# Fitting a minibinder to a Rap1a immunity protein domain

The surface this binder covers is mostly helical, with loops around its edges. It mixes hydrophobic and aromatic side chains with small glycines and alanines, and charged residues dot the rim. It belongs to a Rap1a immunity protein domain-containing protein from Pseudoxanthomonas, and the binder is an 87-residue minibinder with three helices.

Target sequence: MLAAMTVVDGACALTVADYEAQRDSADPEVRIAQGIYLLGLGNGFTYANAALATGGQRPLYCAPPKLALNEDNYRRIIDEALRKAREDGRVRDEEPVELFLLIGLSRTFPCA

Starting design: SNSSAILDELKKMSDEELDKLPEFIDPAIEGAGEISIKKVKKAYKKNGKSEEKTEKVVEIVKKVIEPQKKLADKIKKDIEKIKKERN

Here is the predicted structure of the unmutated complex.
Amino acid sequence: MLAAMTVVDGACALTVADYEAQRDSADPEVRIAQGIYLLGLGNGFTYANAALATGGQRPLYCAPPKLALNEDNYRRIIDEALRKAREDGRVRDEEPVELFLLIGLSRTFPCA
Amino acid sequence: SNSSAILDELKKMSDEELDKLPEFIDPAIEGAGEISIKKVKKAYKKNGKSEEKTEKVVEIVKKVIEPQKKLADKIKKDIEKIKKERN
Repeated sequence: MLAAMTVVDGACALTVADYEAQRDSADPEVRIAQGIYLLGLGNGFTYANAALATGGQRPLYCAPPKLALNEDNYRRIIDEALRKAREDGRVRDEEPVELFLLIGLSRTFPCA
Repeated sequence: SNSSAILDELKKMSDEELDKLPEFIDPAIEGAGEISIKKVKKAYKKNGKSEEKTEKVVEIVKKVIEPQKKLADKIKKDIEKIKKERN
């Protein structure tokens, strides 16, 4: 089913619409599952970012090394990135929220 | 029509950063999926949750992560367009 629909290419990620529906879901299991995914995604970005730095390359964002972000922190970063993008009228429901998290991380933790 | 906020942010990145982005995203998403499923199973087992409830949450996580296999491919198309417009 995932590959057979008219929106297959646009459905390759957690969309903004899916993210917001899950965040606001009345089902706590849905909210828990999303939170766990966001924590894993943020940890994955942290690992990939550290690998860039270890390889002598510029990281995409520069969080303090002792800071441990949780799923609520990641949600807030995503929500702020979405809020800013909506001020310009530039959020589309099918866009991948994982990239909004990365954009938000870059804004929250700039590398000088 | 108008660019999205994501496309606008990609346009700010250097060619070097753009080239690294798909390689950055793929392992992060793949790792997030594996870590998330393992964490759910471990946490639910420790808290005495039924296998039925654990499987429900795992299936929700799987539905979230399955479409993401193509995110890097989608971004590669946007990156190629941006770099072509720069030249």

All structures and outcomes here come from a structure prediction model, not from measurement, so real binding may differ. Each step mutates the binder and is compared with the working design, the best one so far.

## Step 1: Val64Arg, Pro67Lys and Leu71Glu

All three positions lie on the binder's third helix. Val64 touches the target's Leu14 and Tyr37, Pro67 its Cys12, and Leu71 its Cys12 and Pro96.

The variant ranks worse and is dropped. It has no reliable predicted placement on the target, so its contacts are unknown. Three charges probably suit this largely nonpolar patch poorly, though no single one can be blamed.

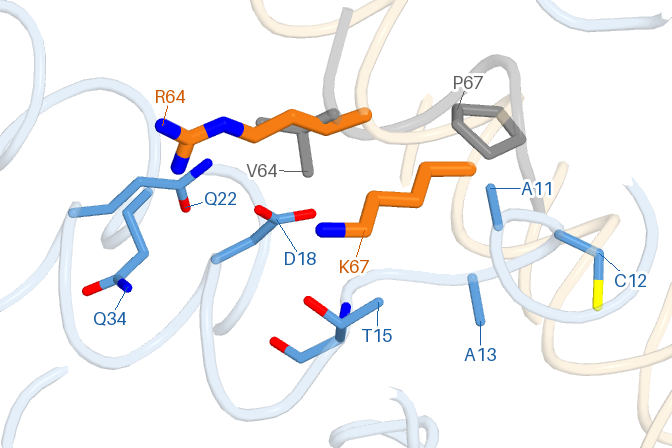
Val64Arg and Pro67Lys, overlaid on the earlier pose near the target's Cys12, Gln22 and Gln34, with old side chains gray, new ones orange and target residues blue. Only one of the repeated predictions is pictured each time, with dashes for its possible hydrogen bonds; the text counts only contacts that most of the models share.

## Step 2: Pro67Glu

Here only Pro67 changes, the residue resting against the target's Cys12.

The result is a large predicted loss, again with an uncertain binding position. Proline's compact, nonpolar ring may fit against this target loop in a way that a flexible, charged glutamate cannot.

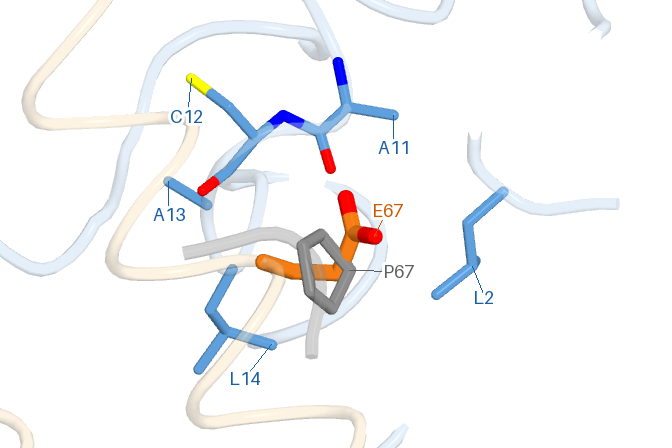
Pro67Glu, overlaid on the earlier pose beside the target's Ala11, Cys12 and Ala13.

## Step 3: Lys70Ala and Leu71Phe

On the third helix, Lys70 only grazes the target's Cys12, while Leu71 sits against Cys12 and Pro96.

Together, the mutations are predicted to impair binding, and the model cannot settle on a placement. Phenylalanine might be the wrong shape for leucine's spot, but its effect cannot be separated from losing the lysine.

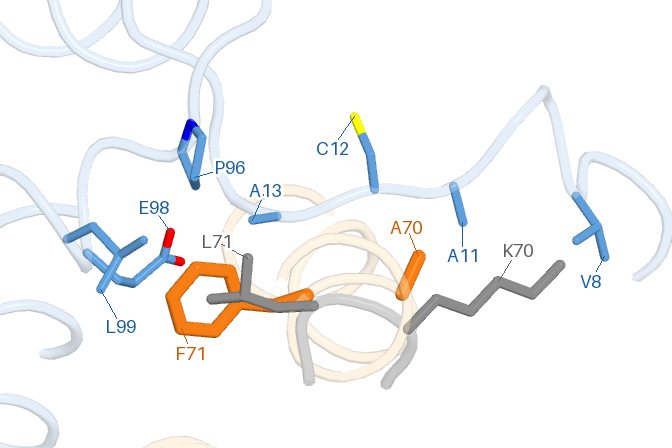
Leu71Phe and Lys70Ala near the target's Cys12, Pro96 and Leu99.

## Step 4: Ala32Thr and Tyr44Phe

Both sit on the second helix. Ala32 nestles against the target's Tyr37, Gly40 and Leu41, and Tyr44 leans on its Glu29 and hydrogen-bonds to it.

This pair ranks far worse, with no dependable pose to inspect. Threonine may crowd a close approach between helices, and phenylalanine lacks the hydroxyl for that hydrogen bond. Either could matter, and the starting design stays in place.

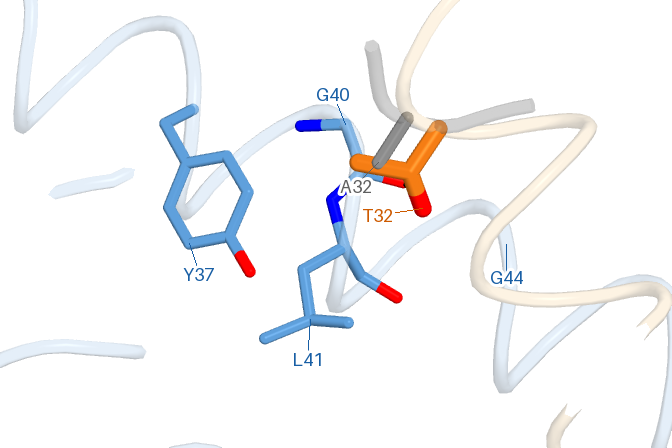
Ala32Thr beside the target's Tyr37, Gly40 and Leu41.

## Step 5: Pro27Glu, Gly31Val and Val64Trp

Pro27 and Gly31, on the second helix, have no consistent contact with the target. Val64 touches its Leu14 and Tyr37.

The trio brings a large predicted gain and becomes the working design. Trp64 keeps valine's partners and also reaches the target's Gln22, Ala33 and Gln34. Val31 settles against its Gly44 and Tyr47, while Glu27 only brushes Ala48 and Ala51. Nearby, the binder's Ile35 gains contact with the target's Gly40 and Asn43, though Ala32 loses Tyr37 and Gly40.

The bigger nonpolar side chains probably fill unused space, and replacing proline and glycine may steady the helix. The credit belongs to all three as a set.

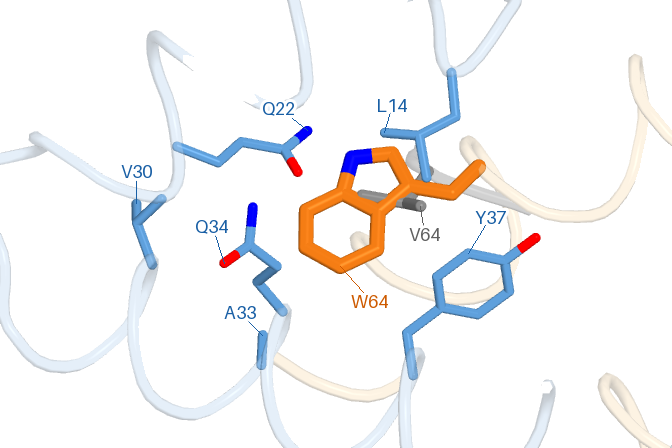
Val64Trp among the target's Leu14, Gln22, Ala33, Gln34 and Tyr37.

## Step 6: Phe24Trp

Phe24, on the second helix, is surrounded by the target's Phe45, Ala48, Asn49, Leu52, Leu60 and Leu102.

The swap is predicted to be harmless but no help, so Phe24 stays. Tryptophan keeps those neighbors and adds a hydrogen bond to Asn49. Elsewhere, the salt bridge from the binder's Asp8 to the target's Arg90 disappears, as does Ile25's contact with the target's Leu99, which may offset the new bond.

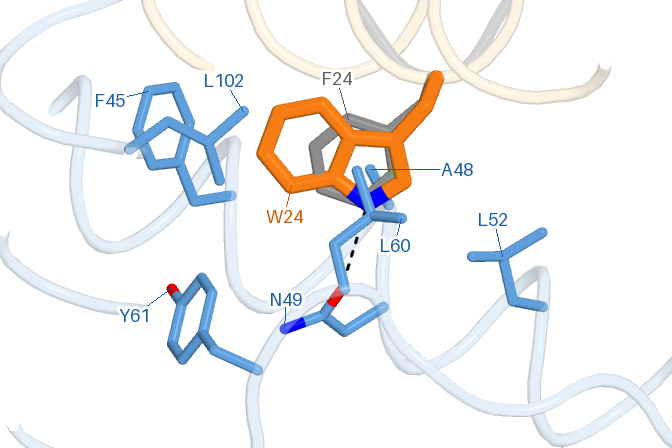
Phe24Trp among the target's Phe45, Asn49, Leu52, Leu60 and Leu102.

## Step 7: Leu71Asn

In the working design, Leu71 lies against the target's Pro96 and Leu99.

Asparagine is predicted to be harmful and is not kept. It still meets Pro96 but loses Leu99, and contacts shift along the binder's first helix too. A shorter, polar side chain is probably a poor cover for this hydrophobic spot.

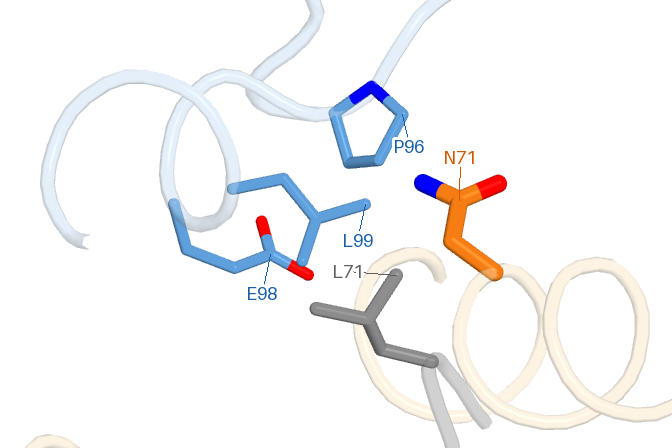
Leu71Asn near the target's Pro96, Glu98 and Leu99.

## Step 8: Lys20Val and Lys39Glu

On the second helix, Lys20 touches the target's Leu52 and Gln57 and hydrogen-bonds to the backbone of Arg58. Lys39 touches the target's Leu39.

The pair ranks better, and both mutations join the working design. Val20 keeps only Leu52, and Glu39 just skims the target's Ile36, so the contacts do not explain the gain. Valine may be a better neighbor for leucine, or the shift in charge may help.

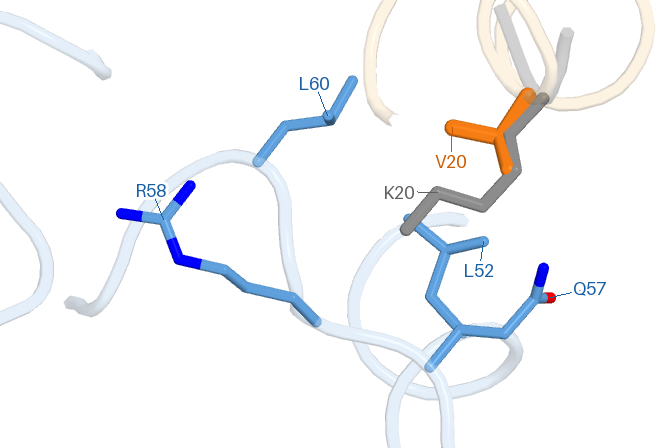
Lys20Val near the target's Leu52, Gln57, Arg58 and Leu60.

## Step 9: Ala5Leu, Leu21Met and Pro67Ile

Ala5, on the first helix, touches the target's Phe100 and shares a backbone hydrogen bond with its Arg90. Leu21 lightly contacts the target's Leu60 and Leu102, and Pro67 rests on its Ala13.

A large predicted loss follows, and the variant is discarded. Leu5 touches Arg90 and Phe100, but its backbone now bonds to Glu95 instead. Met21 sits more firmly on Leu60 and Leu102, and Ile67 adds Cys12. Meanwhile, the binder's Ile6, Ala28 and Ile65 lose the target's Glu95, Gly44 and Tyr37, respectively. Extra bulk may be nudging the helices out of place.

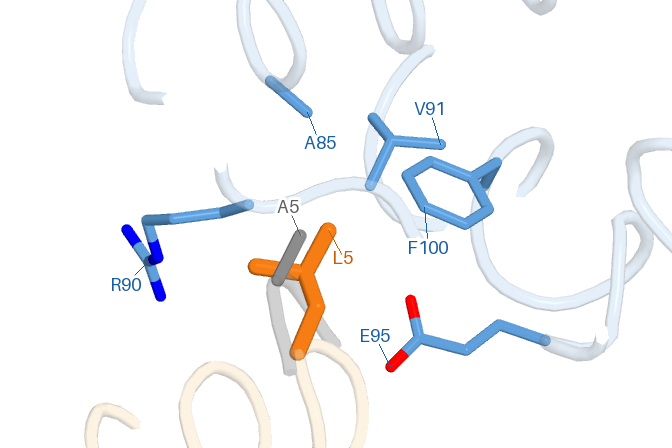
Ala5Leu near the target's Arg90, Glu95 and Phe100.

## Step 10: Ile35Val

Ile35, on the second helix, covers the target's Gly40 and Asn43.

The ranking is essentially unchanged, and isoleucine remains. Valine holds both contacts, suggesting that the extra carbon is dispensable. A salt bridge also appears between the binder's Lys63 and the target's Asp9, without evident benefit.

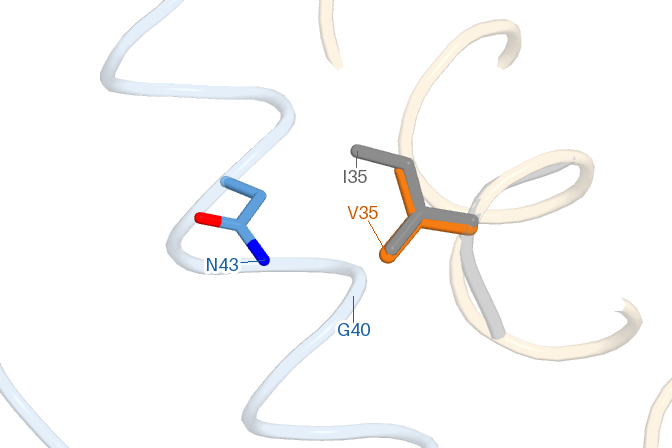
Ile35Val beside the target's Gly40 and Asn43.

## Step 11: Ala43Thr

Ala43, toward the end of the second helix, makes no lasting contact with the target.

Threonine is predicted to improve binding and is carried forward. It reaches the target's Ile36, probably because its branched side chain spans a gap that alanine leaves open. The gain comes despite a lost salt bridge between the binder's Glu17 and the target's Arg58.

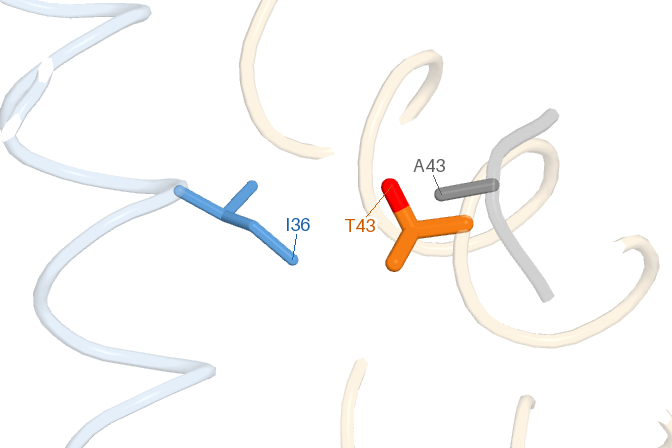
Ala43Thr beside the target's Ile36.

## Step 12: Lys63Arg and Leu71Asn

Lys63, on the third helix, sits just within reach of the target's Cys12. Leu71 still covers its Pro96 and Leu99.

This combination ranks worse and is set aside. Arg63 forms a salt bridge with the target's Asp9, but Asn71 again loses Leu99. Given step 7, the asparagine is the likely cause.

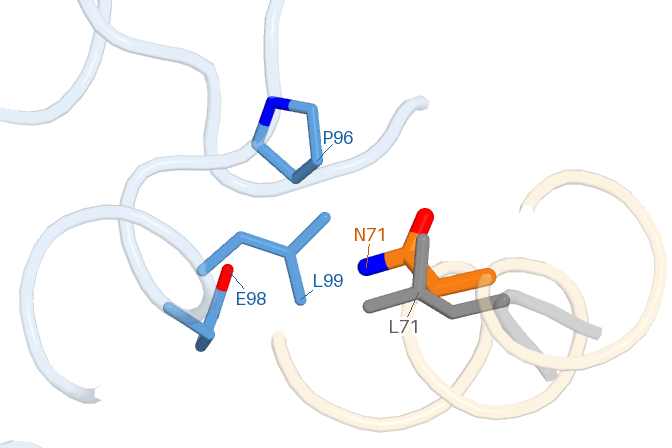
Leu71Asn near the target's Pro96 and Leu99.

## Step 13: Pro67Asn

Pro67 now touches both Cys12 and Ala13 in the target's loop.

The mutation is a predicted loss, so proline stays. Asn67 keeps only Ala13, and the binder's Trp64 loses the target's Gln22, Ala33 and Gln34. Since charged, polar and hydrophobic replacements have all appeared in lower-ranking variants, proline may matter for its shape, perhaps setting a bend that positions the helix.

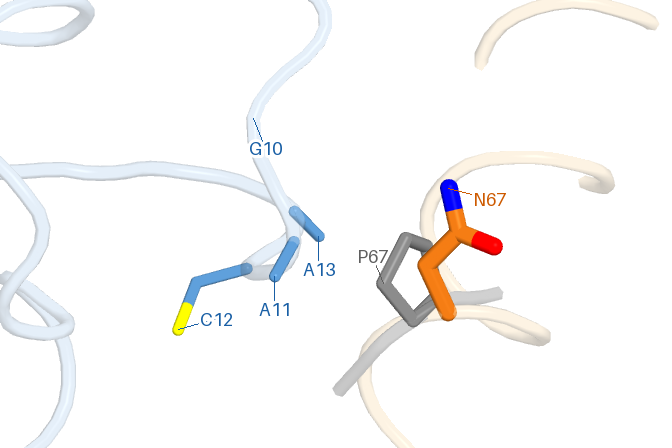
Pro67Asn beside the target's Ala11, Cys12 and Ala13.

## Step 14: Tyr44Arg

The binder's Tyr44 lies against the target's Glu29 and hydrogen-bonds to it.

Arginine is predicted to impair binding and is rejected. It makes a salt bridge to Glu29, but the binder's Lys53 loses its own, and Thr43 loses the target's Ile36. One bridge seems merely to replace another. Tyrosine's combination of ring and hydroxyl may be what counts, which would also fit step 4.

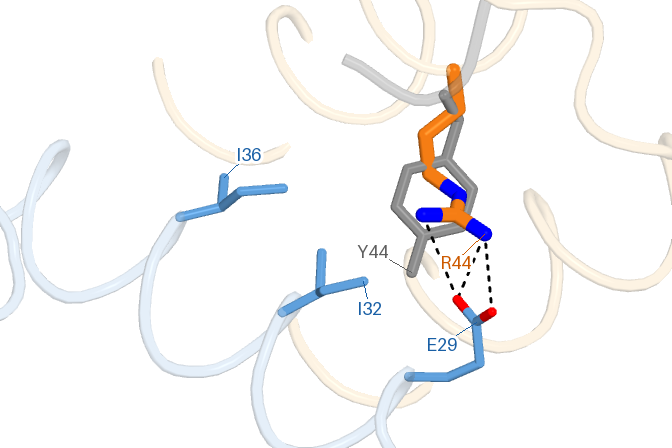
Tyr44Arg near the target's Glu29, Ile32 and Ile36.

## Step 15: Ile35Val, Ile60Leu and Leu71Asn

Ile35 touches the target's Gly40 and Asn43, and Leu71 its Pro96 and Leu99. Ile60, on the third helix, has no regular partner on the target.

The variant ranks worse and is not adopted. Val35 keeps its contacts, Leu60 finds none, and Asn71 is left with just a glancing touch on Pro96. Ile35Val was neutral alone, so suspicion again falls on the asparagine.

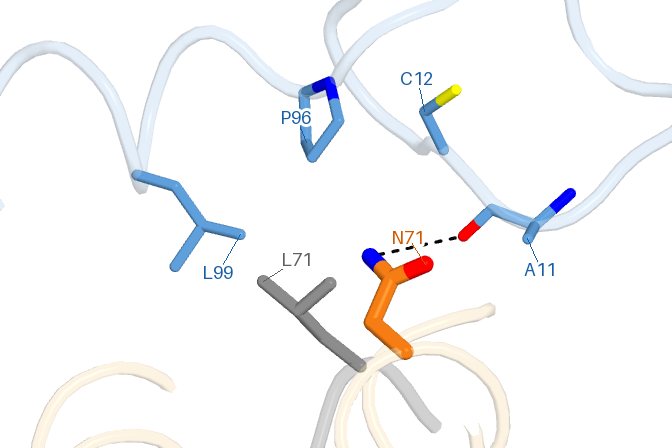
Leu71Asn near the target's Cys12, Pro96 and Leu99.

## Step 16: Glu17Asp

Glu17, early in the second helix, rests on the target's Leu60.

Predicted binding is about the same, and Glu17 is retained. Aspartate keeps Leu60 and adds a salt bridge to the target's Arg58, while the binder's Tyr44 loses its packing against Glu29. As step 11 suggested, a bridge to Arg58 seems to count for little.

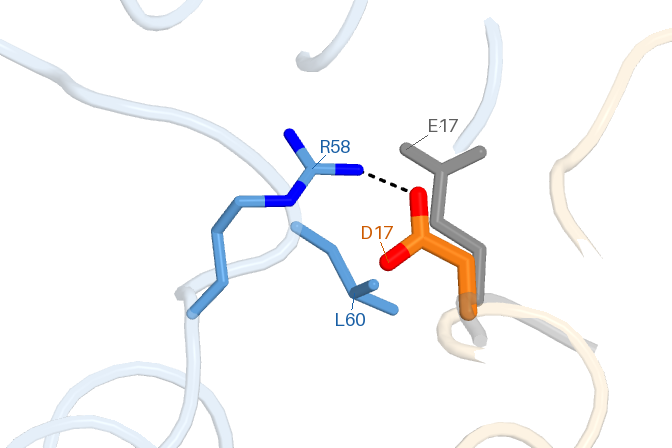
Glu17Asp beside the target's Arg58 and Leu60.

## What this target wants

The best design is the one from step 11, carrying Lys20Val, Pro27Glu, Gly31Val, Lys39Glu, Ala43Thr and Val64Trp. It ranks far better than the start, and its interface is predicted with confidence.

Final design: SNSSAILDELKKMSDEELDVLPEFIDEAIEVAGEISIKEVKKTYKKNGKSEEKTEKVVEIVKKWIEPQKKLADKIKKDIEKIKKERN

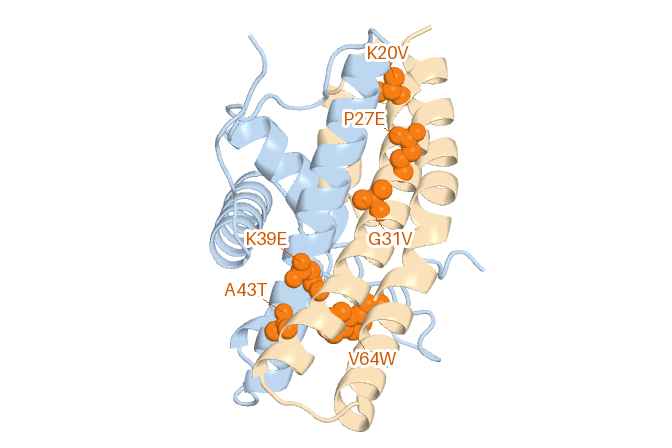
The final complex, with the target pale blue, the binder pale orange and side chains that differ from the start as orange spheres.

The predictions favor close, mostly nonpolar packing along the binder's second helix. That means an aromatic ring at position 24 in the pocket around the target's Phe45, valine or isoleucine at 35, and threonine at 43 against the target's Ile36. Alanines at 28 and 32 sit close to the target's helix, and Tyr44 pairs with its Glu29. Val31 and Trp64 add coverage, but are supported only as a group with Glu27, just as Val20 is with Glu39.

On the third helix, the predictions favor proline at 67 against the target's Cys12 and Ala13, and leucine at 71 over its Pro96 and Leu99. On the first, Ala5 and Ile6 meet the target's Phe100, and Glu9 pairs with its Arg107.

They argue against polar or charged replacements at 67 and 71, arginine at 44, and enlarging several already fitted side chains at once. Extra salt bridges and hydrogen bonds bring no clear predicted benefit by themselves, so the better prospect is to fill gaps while preserving the existing fit.